# Side-chain replacements in an antibody Fv modelled against a DUF6881 protein

The target was a DUF6881 domain-containing protein from Oscillibacter, possibly a single domain of it.

Target sequence: MRYYMIQWQPEADDDPVRMYLELSDDGLTAYRRLEMYQNGIYAALEEPAPADLSTLTGEGERMILSASQFNEVWHQTRELPDGLMGLFF

Starting Fv, heavy (HC) and light (LC) chains, each numbered sequentially: VH: EVQLVESGGGLVQPGGSLRLSCAASEFNPLLDQESWVRQAPGKGLEWVSVIWNEGLTFYADSVKGRFTISRDNSKNTLYLQMNSLRAEDTGVYYCARERFALLAYWGQGTLVTVSS VL: DIQMTQSPSSLSASVGDRVTITCQASQDIKYFLNWYQQKPGKAPKLLIFDASKLHTGVPSRFSASGSGTDFTFTISSLQPEDIATYYCHQKNKYPWTFGQGTRLEIK

Folding the sequences together gives this model.
């Protein structure tokens, strides 16, 4: 597995500011994705999907994460009561 | 619990510069953001700036191009470099830690006075 | 930028009174609004987040509601320790903005 954090300067109000990404070693499958927005909403997806790291990154800044770093972020979203989970607006 | 301590405030002339510091007891750069919020004497709160990390910052229009927010993760310290200071920049400057857009932890503030 | 307008700017009330403060946004901010309390010489304290959710450790006499552009903050029974200035704060998008504040005093 490969793990990334991608950040953007958002161009629209509903653009993500940050995405945390779990990819297969070949980079062709995304397993877990967490998007964070400037309003504190985040969206978490666990369904495997076809992926292209270049397309997902776009104009963003890409940073490599360890598995433990990704999992810490992921687990923090599960410790929130009712969370700021997964409401797509 | 998270503790935040500001320092570096003082008296400065218009056009001068100051660098504010905020020492945090806890900070996770993967989850946390830090903001500066100011308050002019007898006035309300004004959000100034936020940092997500060194590459991602946002500013109020009133300070863009004059103020620079930065962070040293090895020291758990937030900075605000204030240049070209104006009288309207006078106020108490709070640092605050944000997680999930909640400004739940605030410092006690440091006073900046811009006066000739 | 999103402007936030609070009403009233100041308020006098007696202990035990129900206190209501309103906040109006210049554009739709959905539920992305927080309420803060600030006592003289102190840092602001988060009371309510996401329009209606009580922050940990905040007394149940505090409540809030609203969405879109119109928001209401209520103290069900005013206590002496509630003397403060109250701020609404929109977090829908940067730059974040606060209301001008409502100063609450005991009669």
């Amino acid at each position: 597995m490969r793990y990334y954090m991608i950040q953007w300067q958002p161009e629209a109000d509903d653009d993500p500011v940050r995405m945390y990404l779990e990819l297969s070693d070949d980079g062709l499958t995304a397993y877990r994705r967490l998007e964070m927005y400037q309003n504190g909403i985040y969206a978490a997806l666990e369904e495997p999907a076809p992926a292209d790291l270049s397309t997902l990154t776009g104009e963003g800044e890409r940073m490599i994460l360890s598995a433990s770093q990704f999992n810490e972020v992921w687990h923090q979203t599960r410790e929130l009561p009712d969370g700021l989970m997964g409401l797509f607006f | 619990e998270v503790q935040l301590v500001e320092s570096g405030g003082g008296l400065v002339q218009p056009g001068g510069s100051l660098r504010l510091s905020c020492a945090a007891s806890e900070f996770n750069p993967l989850l946390d953001q830090e903001s500066w919020v100011r308050q002019a004497p007898g006035k309300g709160l004004e959000w100034v700036s936020v940092i997500w990390n060194e590459g991602l910052t946002f500013y109020a229009d009133s300070v863009k191009g004059r103020f620079t927010i930065s962070r040293d993760n090895s020291k758990n310290t937030l900075y605000l470099q204030m240049n070209s200071l104006r009288a309207e920049d006078t106020g108490v400057y709070y640092c605050a830690r944000e997680r999930f857009a909640l400004l739940a932890y605030w410092g006690q503030g440091t006073l900046v006075t811009v006066s000739s | 930028d999103i402007q936030m307008t609070q009403s009233p700017s100041s308020l006098s009330a007696s202990v035990g009174d129900r206190v209501t403060i309103t906040c109006q946004a210049s554009q739709d901010i959905k539920y992305f609004l927080n309420w803060y309390q600030q006592k003289p010489g102190k840092a602001p304290k988060l009371l309510i987040f996401d329009a209606s959710k009580l922050h940990t450790g905040v007394p149940s006499r505090f409540s809030a509601s609203g969405s879109g552009t119109d928001f209401t903050f209520t103290i069900s029974s005013l206590q002496p320790e509630d003397i403060a200035t109250y701020y609404c704060h929109q977090k829908n998008k940067y730059p974040w903005t606060f209301g001008q504040g409502t100063r609450l005093e005991i009669k």

All structures and outcomes below were predicted by computation, and none was measured experimentally.

1. HC A104V added two methyl groups to a CDR-H3 residue that had no persistent contact with the target. The design ranked higher than the starting Fv and became the working design. The valine made no persistent contact either, although HC F58 in CDR-H2 now lay against target Q9. The branched side chain may have steadied the base of CDR-H3, but the contacts did not establish a cause.

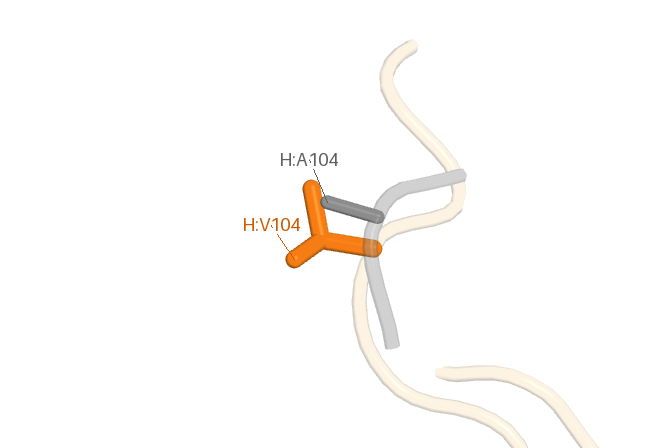
HC A104V, with no target residue near enough to draw; in the close-ups the old side chain is gray, the new one orange and target residues blue. Throughout, dashed lines are the polar contacts of just the one model drawn; only those that persist from model to model count as bonds in the text.

2. HC L31F placed an aromatic ring in CDR-H1, where the leucine had rested on V73 and Q76 of a target helix. Predicted binding was reduced, and the leucine was kept. The phenylalanine touched both residues and also reached target E72. A broad, flat ring may have fitted this helical surface less well than a compact aliphatic side chain, despite covering more of it.

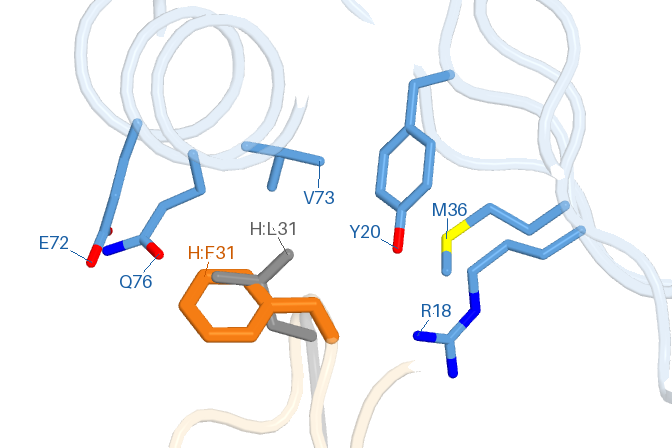
HC L31F with target R18, Y20, M36, E72, V73 and Q76.

3. HC L30W enlarged the neighboring CDR-H1 leucine, which had packed against target L65, Q69 and V73 while its backbone formed hydrogen bonds to target R18 and Y20. This design ranked lower and was set aside. The tryptophan preserved the backbone bonds and exchanged target V73 for M5. In CDR-H2, HC N53 gained a backbone hydrogen bond to target Q7 and HC E54 met target M63, while HC F58 left target Q9. These mixed changes gave no clear reason for the decline.

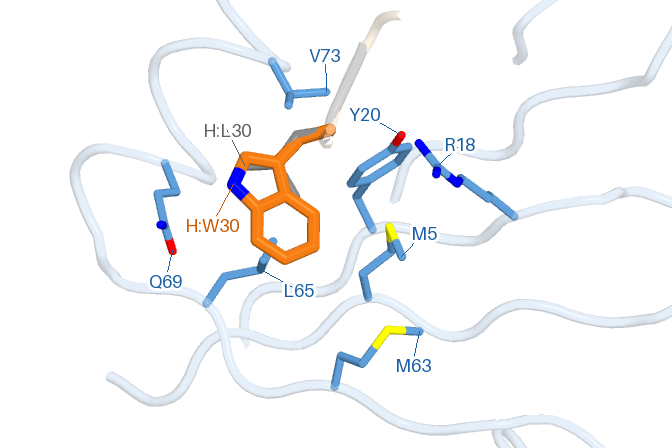
HC L30W with target M5, R18, Y20, M63, L65, Q69 and V73.

4. HC L56Y altered a CDR-H2 leucine that had lain across target Q7, Q9 and V17. The replacement was predicted to weaken binding and was not retained. The tyrosine still touched target Q7 and Q9, reached W8 and formed a hydrogen bond to E61, but it no longer met V17. An exposed hydrogen bond competes with water, so it may have been poor compensation for the nonpolar contact with the valine.

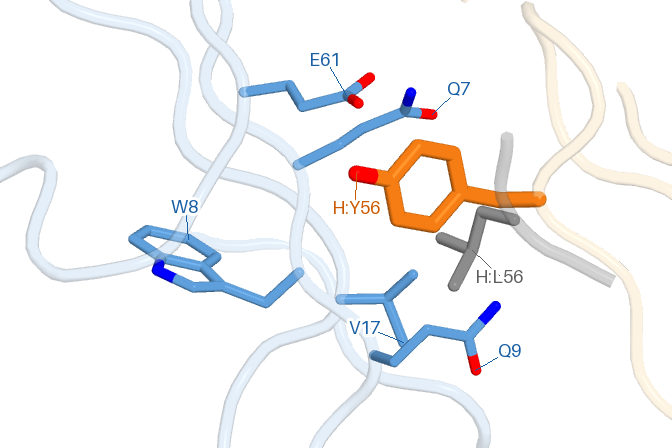
HC L56Y with target Q7, W8, Q9, V17 and E61.

5. HC L31H put a polar ring in place of the leucine that contacted target V73 and Q76. The design ranked far below the working design, which stayed as it was. The histidine touched target Q76 and formed a hydrogen bond with it, but the V73 contact disappeared, as did that between HC F58 and target Q9. Together with design 2, this suggested a preference for an aliphatic side chain: the nonpolar ring that still covered target V73 cost less than the polar ring that did not.

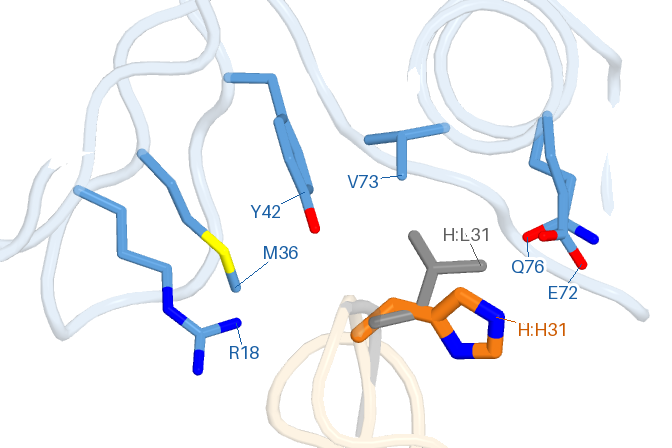
HC L31H with target R18, M36, Y42, E72, V73 and Q76.

6. HC L30M substituted an unbranched, flexible side chain for the leucine beside target L65, Q69 and V73. Predicted binding was reduced, so the replacement was dropped. The methionine retained target L65, V73 and the backbone bonds to R18 and Y20, and it packed against M5 and Y20 while losing Q69. Ordering a flexible side chain may have carried a cost, although the contacts alone did not account for the result.

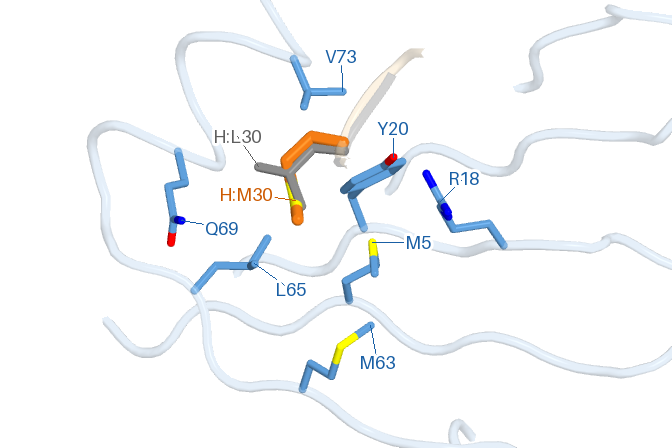
HC L30M with target M5, R18, Y20, M63, L65, Q69 and V73.

7. HC R99G removed the side chain of a CDR-H3 arginine that had only grazed target Q76. The replacement was predicted to weaken binding greatly, and the arginine stayed. The glycine had no lasting target contact. HC L30 gained target M5 and HC F58 gained target V17, but HC P29 lost its backbone hydrogen bond to target R18. The penalty was out of proportion to the arginine's direct contact, suggesting that its length or charge helped organize the binding loops.

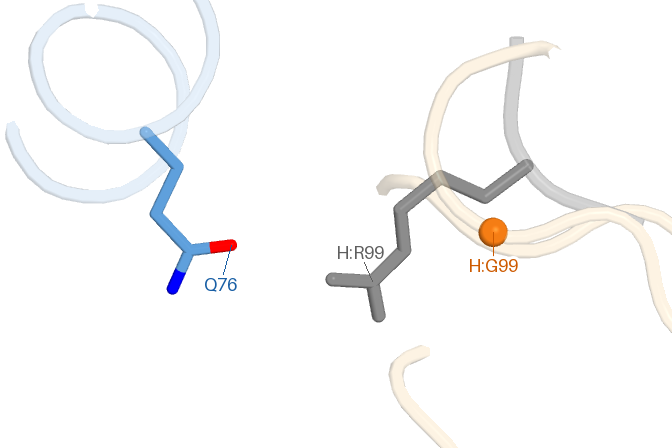
HC R99G with target Q76.

8. HC F100I exchanged the CDR-H3 phenylalanine, then packed against target T77 and L80, for a smaller, beta-branched residue. The design ranked much lower and was discarded. The isoleucine touched only target Y42, and the contacts of HC A101 with target N39 and HC F58 with target Q9 were also lost. It was probably too short to reach along the largely nonpolar surface that the ring had occupied.

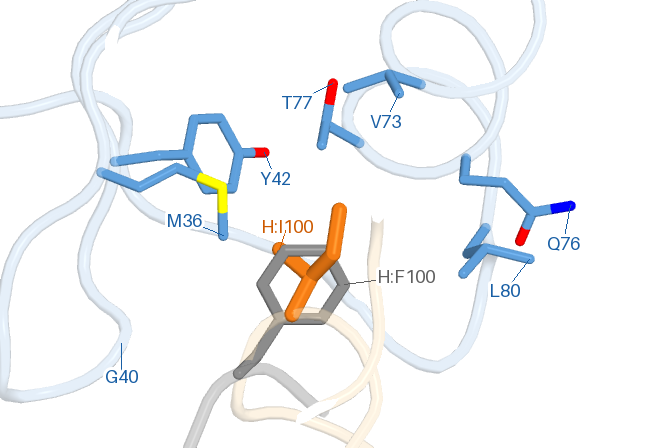
HC F100I with target M36, G40, Y42, V73, Q76, T77 and L80.

9. HC W52Y reduced the size of an aromatic residue in CDR-H2. The tryptophan had packed against target V17 and R18, with a backbone hydrogen bond to the latter. Predicted binding was improved, and this became the working design. The tyrosine kept target V17 and met M36 while giving up R18. HC N53 gained a backbone hydrogen bond to target Q7, HC L56 reached target W8 and HC R99 reached the target's C-terminal F89, whereas HC F58 left target Q9. The smaller ring may have let CDR-H2 settle more closely against the target's strands.

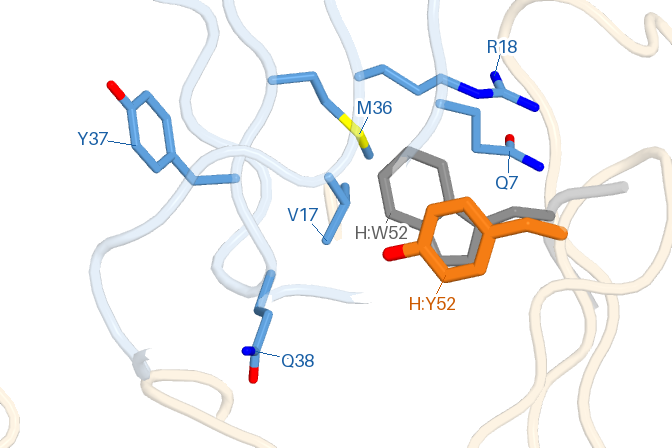
HC W52Y with target Q7, V17, R18, M36, Y37 and Q38.

10. HC R99S introduced a short polar side chain in place of the arginine, which now lay against target F89. Predicted binding was sharply reduced, and the working design was left unaltered. The serine made no stable target contact. HC F100 shifted from target M85 to L80, HC A101 lost target N39, and a backbone hydrogen bond from HC Y52 to target R18 appeared as that from HC N53 to target Q7 vanished. Since both serine and glycine carried large penalties, the likely cause was removal of the long, charged side chain, rather than the flexibility of glycine alone.

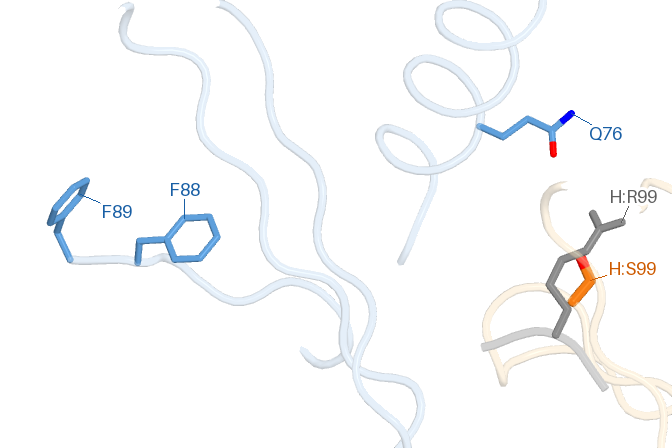
HC R99S with target Q76, F88 and F89.

11. LC F49E put a negative charge at a framework position where the phenylalanine had made marginal contact with target D82. This design ranked lower and was not carried forward. The glutamate did not engage the target. LC D50, LC K53 and HC F100 gained contacts with target L84, P81 and L80, respectively. However, HC P29 lost its bond to target R18, HC L30 lost target L65 and HC R99 lost target F89. Repulsion from target D82, or loss of the ring's support within the Fv, could have shifted the interface.

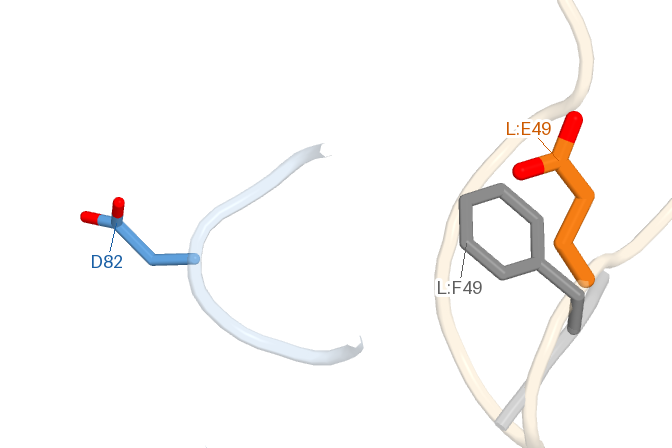
LC F49E with target D82.

12. HC F100M offered a long, flexible nonpolar side chain in place of the ring, which at this stage contacted target Y42, Q76, T77 and M85. The replacement was predicted to weaken binding, and the phenylalanine remained. The methionine held target Y42 and T77 and reached L87, but lost Q76 and M85. HC V104 gained target F88, while HC R99, V104 and Y105 all lost their packing against target F89. Methionine probably supplied the necessary reach without the flat, rigid surface of phenylalanine.

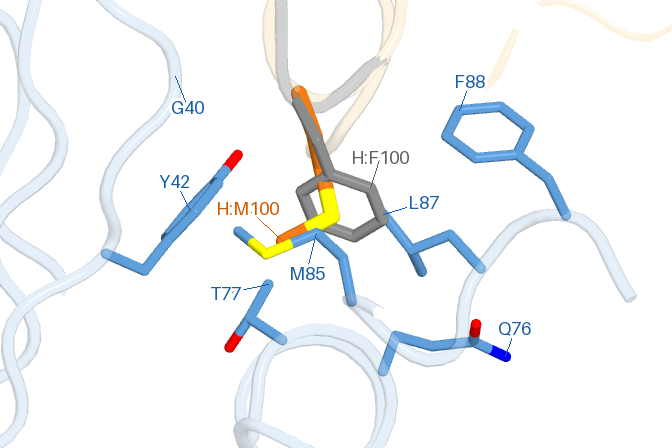
HC F100M with target G40, Y42, Q76, T77, M85, L87 and F88.

13. HC L30Y introduced a phenol ring where the leucine now contacted target M5, L65, Q69 and V73. Predicted binding was essentially unchanged, and the working design kept its leucine. The tyrosine preserved the backbone bonds to target R18 and Y20, lost V73 and added a hydrogen bond to Q69. That bond may have offset the lost packing. Tryptophan had also lost target V73 but formed no such bond, although it was tested in an earlier working design.

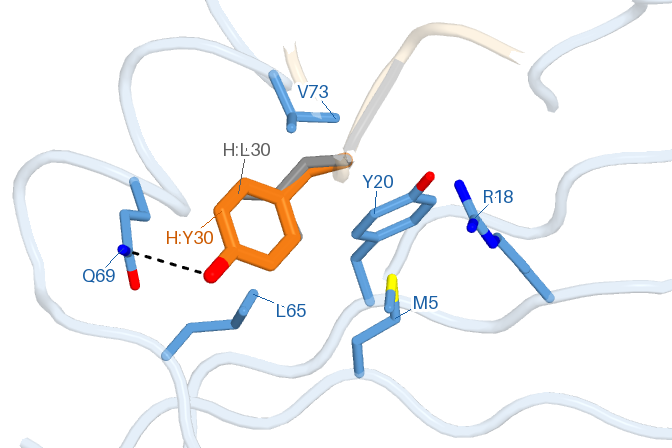
HC L30Y with target M5, R18, Y20, L65, Q69 and V73.

14. HC F100W enlarged the aromatic side chain lying against target Y42, Q76, T77 and M85. The design ranked below the working design and was set aside. The tryptophan retained all of these contacts and added target L80, and HC L30 gained target M63. HC Y105, however, lost a hydrogen bond to the backbone of target F89. The larger ring may have disturbed the fit between CDR-H3 and the target's C-terminus. With isoleucine and methionine also disfavored, the site appeared to select for shape as well as nonpolar character.

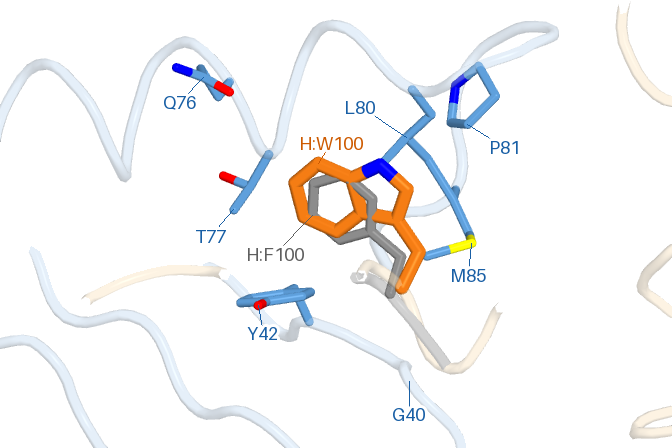
HC F100W with target G40, Y42, Q76, T77, L80, P81 and M85.

15. HC E54S shortened and neutralized a CDR-H2 glutamate that had only brushed target Q7 and M63. Predicted binding was reduced, and the glutamate was retained. The serine formed a hydrogen bond to target Q7 and touched E61, and HC Q33 gained a hydrogen bond to target R18. Meanwhile, the backbone bonds from HC P29 to target R18 and from HC N53 to target Q7 were lost, along with the contact between HC L30 and target L65. The local gains may have come at the expense of the seating of CDR-H1 and CDR-H2.

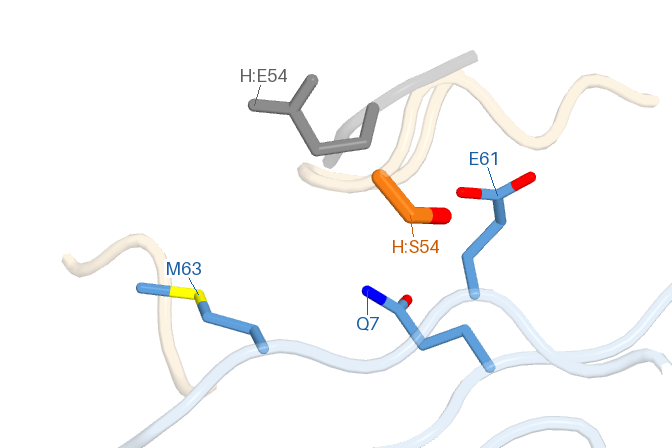
HC E54S with target Q7, E61 and M63.

16. HC G55H added a side chain at a CDR-H2 position that had no regular contact with the target. The replacement was predicted to strengthen binding and was adopted into the working design. The histidine packed against target E61. HC Y52 and T57 gained backbone hydrogen bonds to target Q7 and Q9, respectively, while HC N53 lost its own to Q7, and HC L30 reached target M63. The imidazole plausibly suited the acidic neighbor and helped align the loop with the target, although no salt bridge was seen.

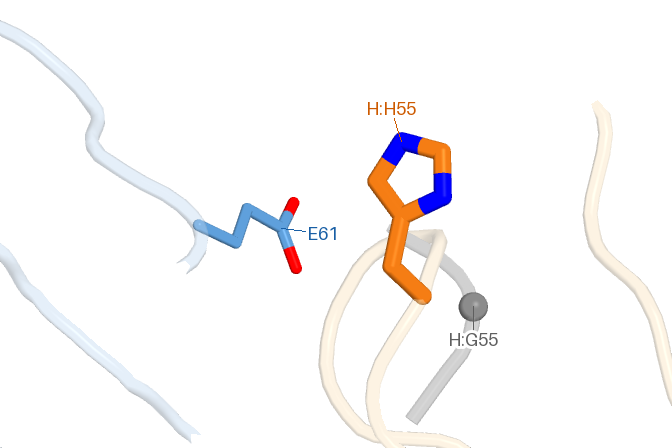
HC G55H with target E61.

17. HC L30T placed a small polar residue where the leucine now spanned target M5, M63, L65, Q69 and V73. The design ranked about level with the working design, and the replacement was not adopted. The threonine packed only against target M5 but kept the backbone bonds to R18 and Y20. HC N28 gained a hydrogen bond to target E72, while HC P29 lost its bond to target R18. Extensive side-chain packing thus appeared dispensable here, which left the penalties for methionine and tryptophan without a simple explanation.

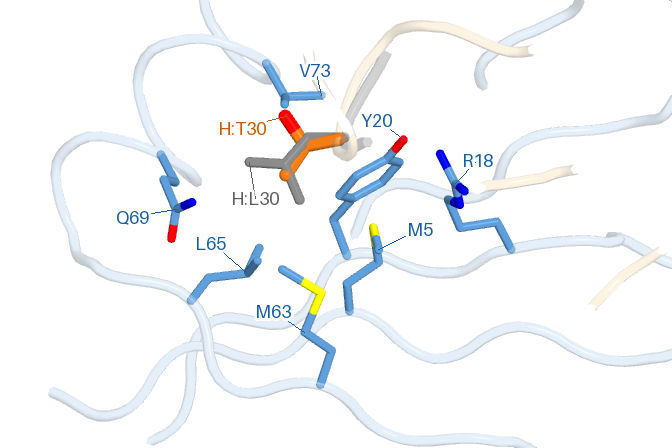
HC L30T with target M5, R18, Y20, M63, L65, Q69 and V73.

The best design overall was design 16, carrying HC W52Y/G55H/A104V. It ranked far higher than the starting Fv, and its interface was predicted with confidence.

Final Fv: VH: EVQLVESGGGLVQPGGSLRLSCAASEFNPLLDQESWVRQAPGKGLEWVSVIYNEHLTFYADSVKGRFTISRDNSKNTLYLQMNSLRAEDTGVYYCARERFALLVYWGQGTLVTVSS VL: DIQMTQSPSSLSASVGDRVTITCQASQDIKYFLNWYQQKPGKAPKLLIFDASKLHTGVPSRFSASGSGTDFTFTISSLQPEDIATYYCHQKNKYPWTFGQGTRLEIK

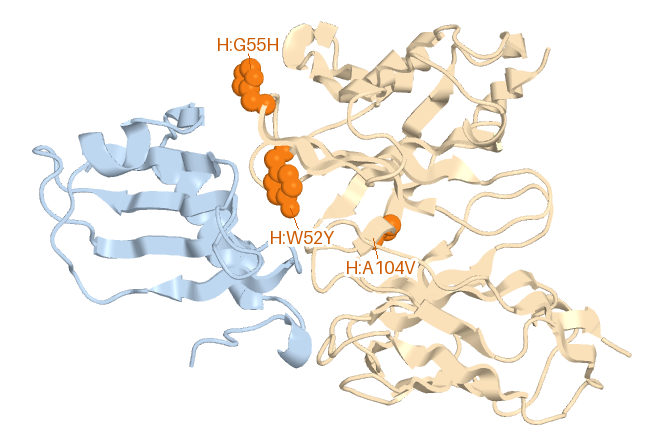
The final complex, with the target in pale blue, the Fv in pale orange and the side chains that differ from the start as orange spheres.

The predictions favored an interface carried mainly by the heavy-chain loops. In CDR-H1, HC P29 formed a backbone hydrogen bond to target R18, and HC L30 to target R18 and Y20. Tyrosine and threonine each did about as well as leucine at HC position 30, whereas HC position 31 preferred leucine against target V73 and Q76. In CDR-H2, the favored residues were HC Y52 against target V17 and M36, HC H55 beside target E61, and the aliphatic HC L56 across target Q7, W8, Q9 and V17. In CDR-H3, the predictions favored the long, basic HC R99, finally hydrogen-bonded to target Q76, and the phenyl ring of HC F100 against target Y42, T77 and L80. Valine was preferred to alanine at HC position 104, perhaps indirectly. LC F32 against target N39 and I41, the salt bridge from LC K93 to target D13, and LC Y94 at target Q38 were present in both the starting and final models, but these residues were never varied.

The predictions disfavored shortening HC R99, changing the shape of HC F100, placing rings at HC L31 or tyrosine at HC L56, and putting methionine or tryptophan at HC L30. They also went against serine at HC E54 and an acid at LC F49, near target D82. An added contact or hydrogen bond was not in itself enough to improve predicted binding, and the favored replacements were those that left the backbone bonds of CDR-H1 and the side chains of HC R99 and F100 in place.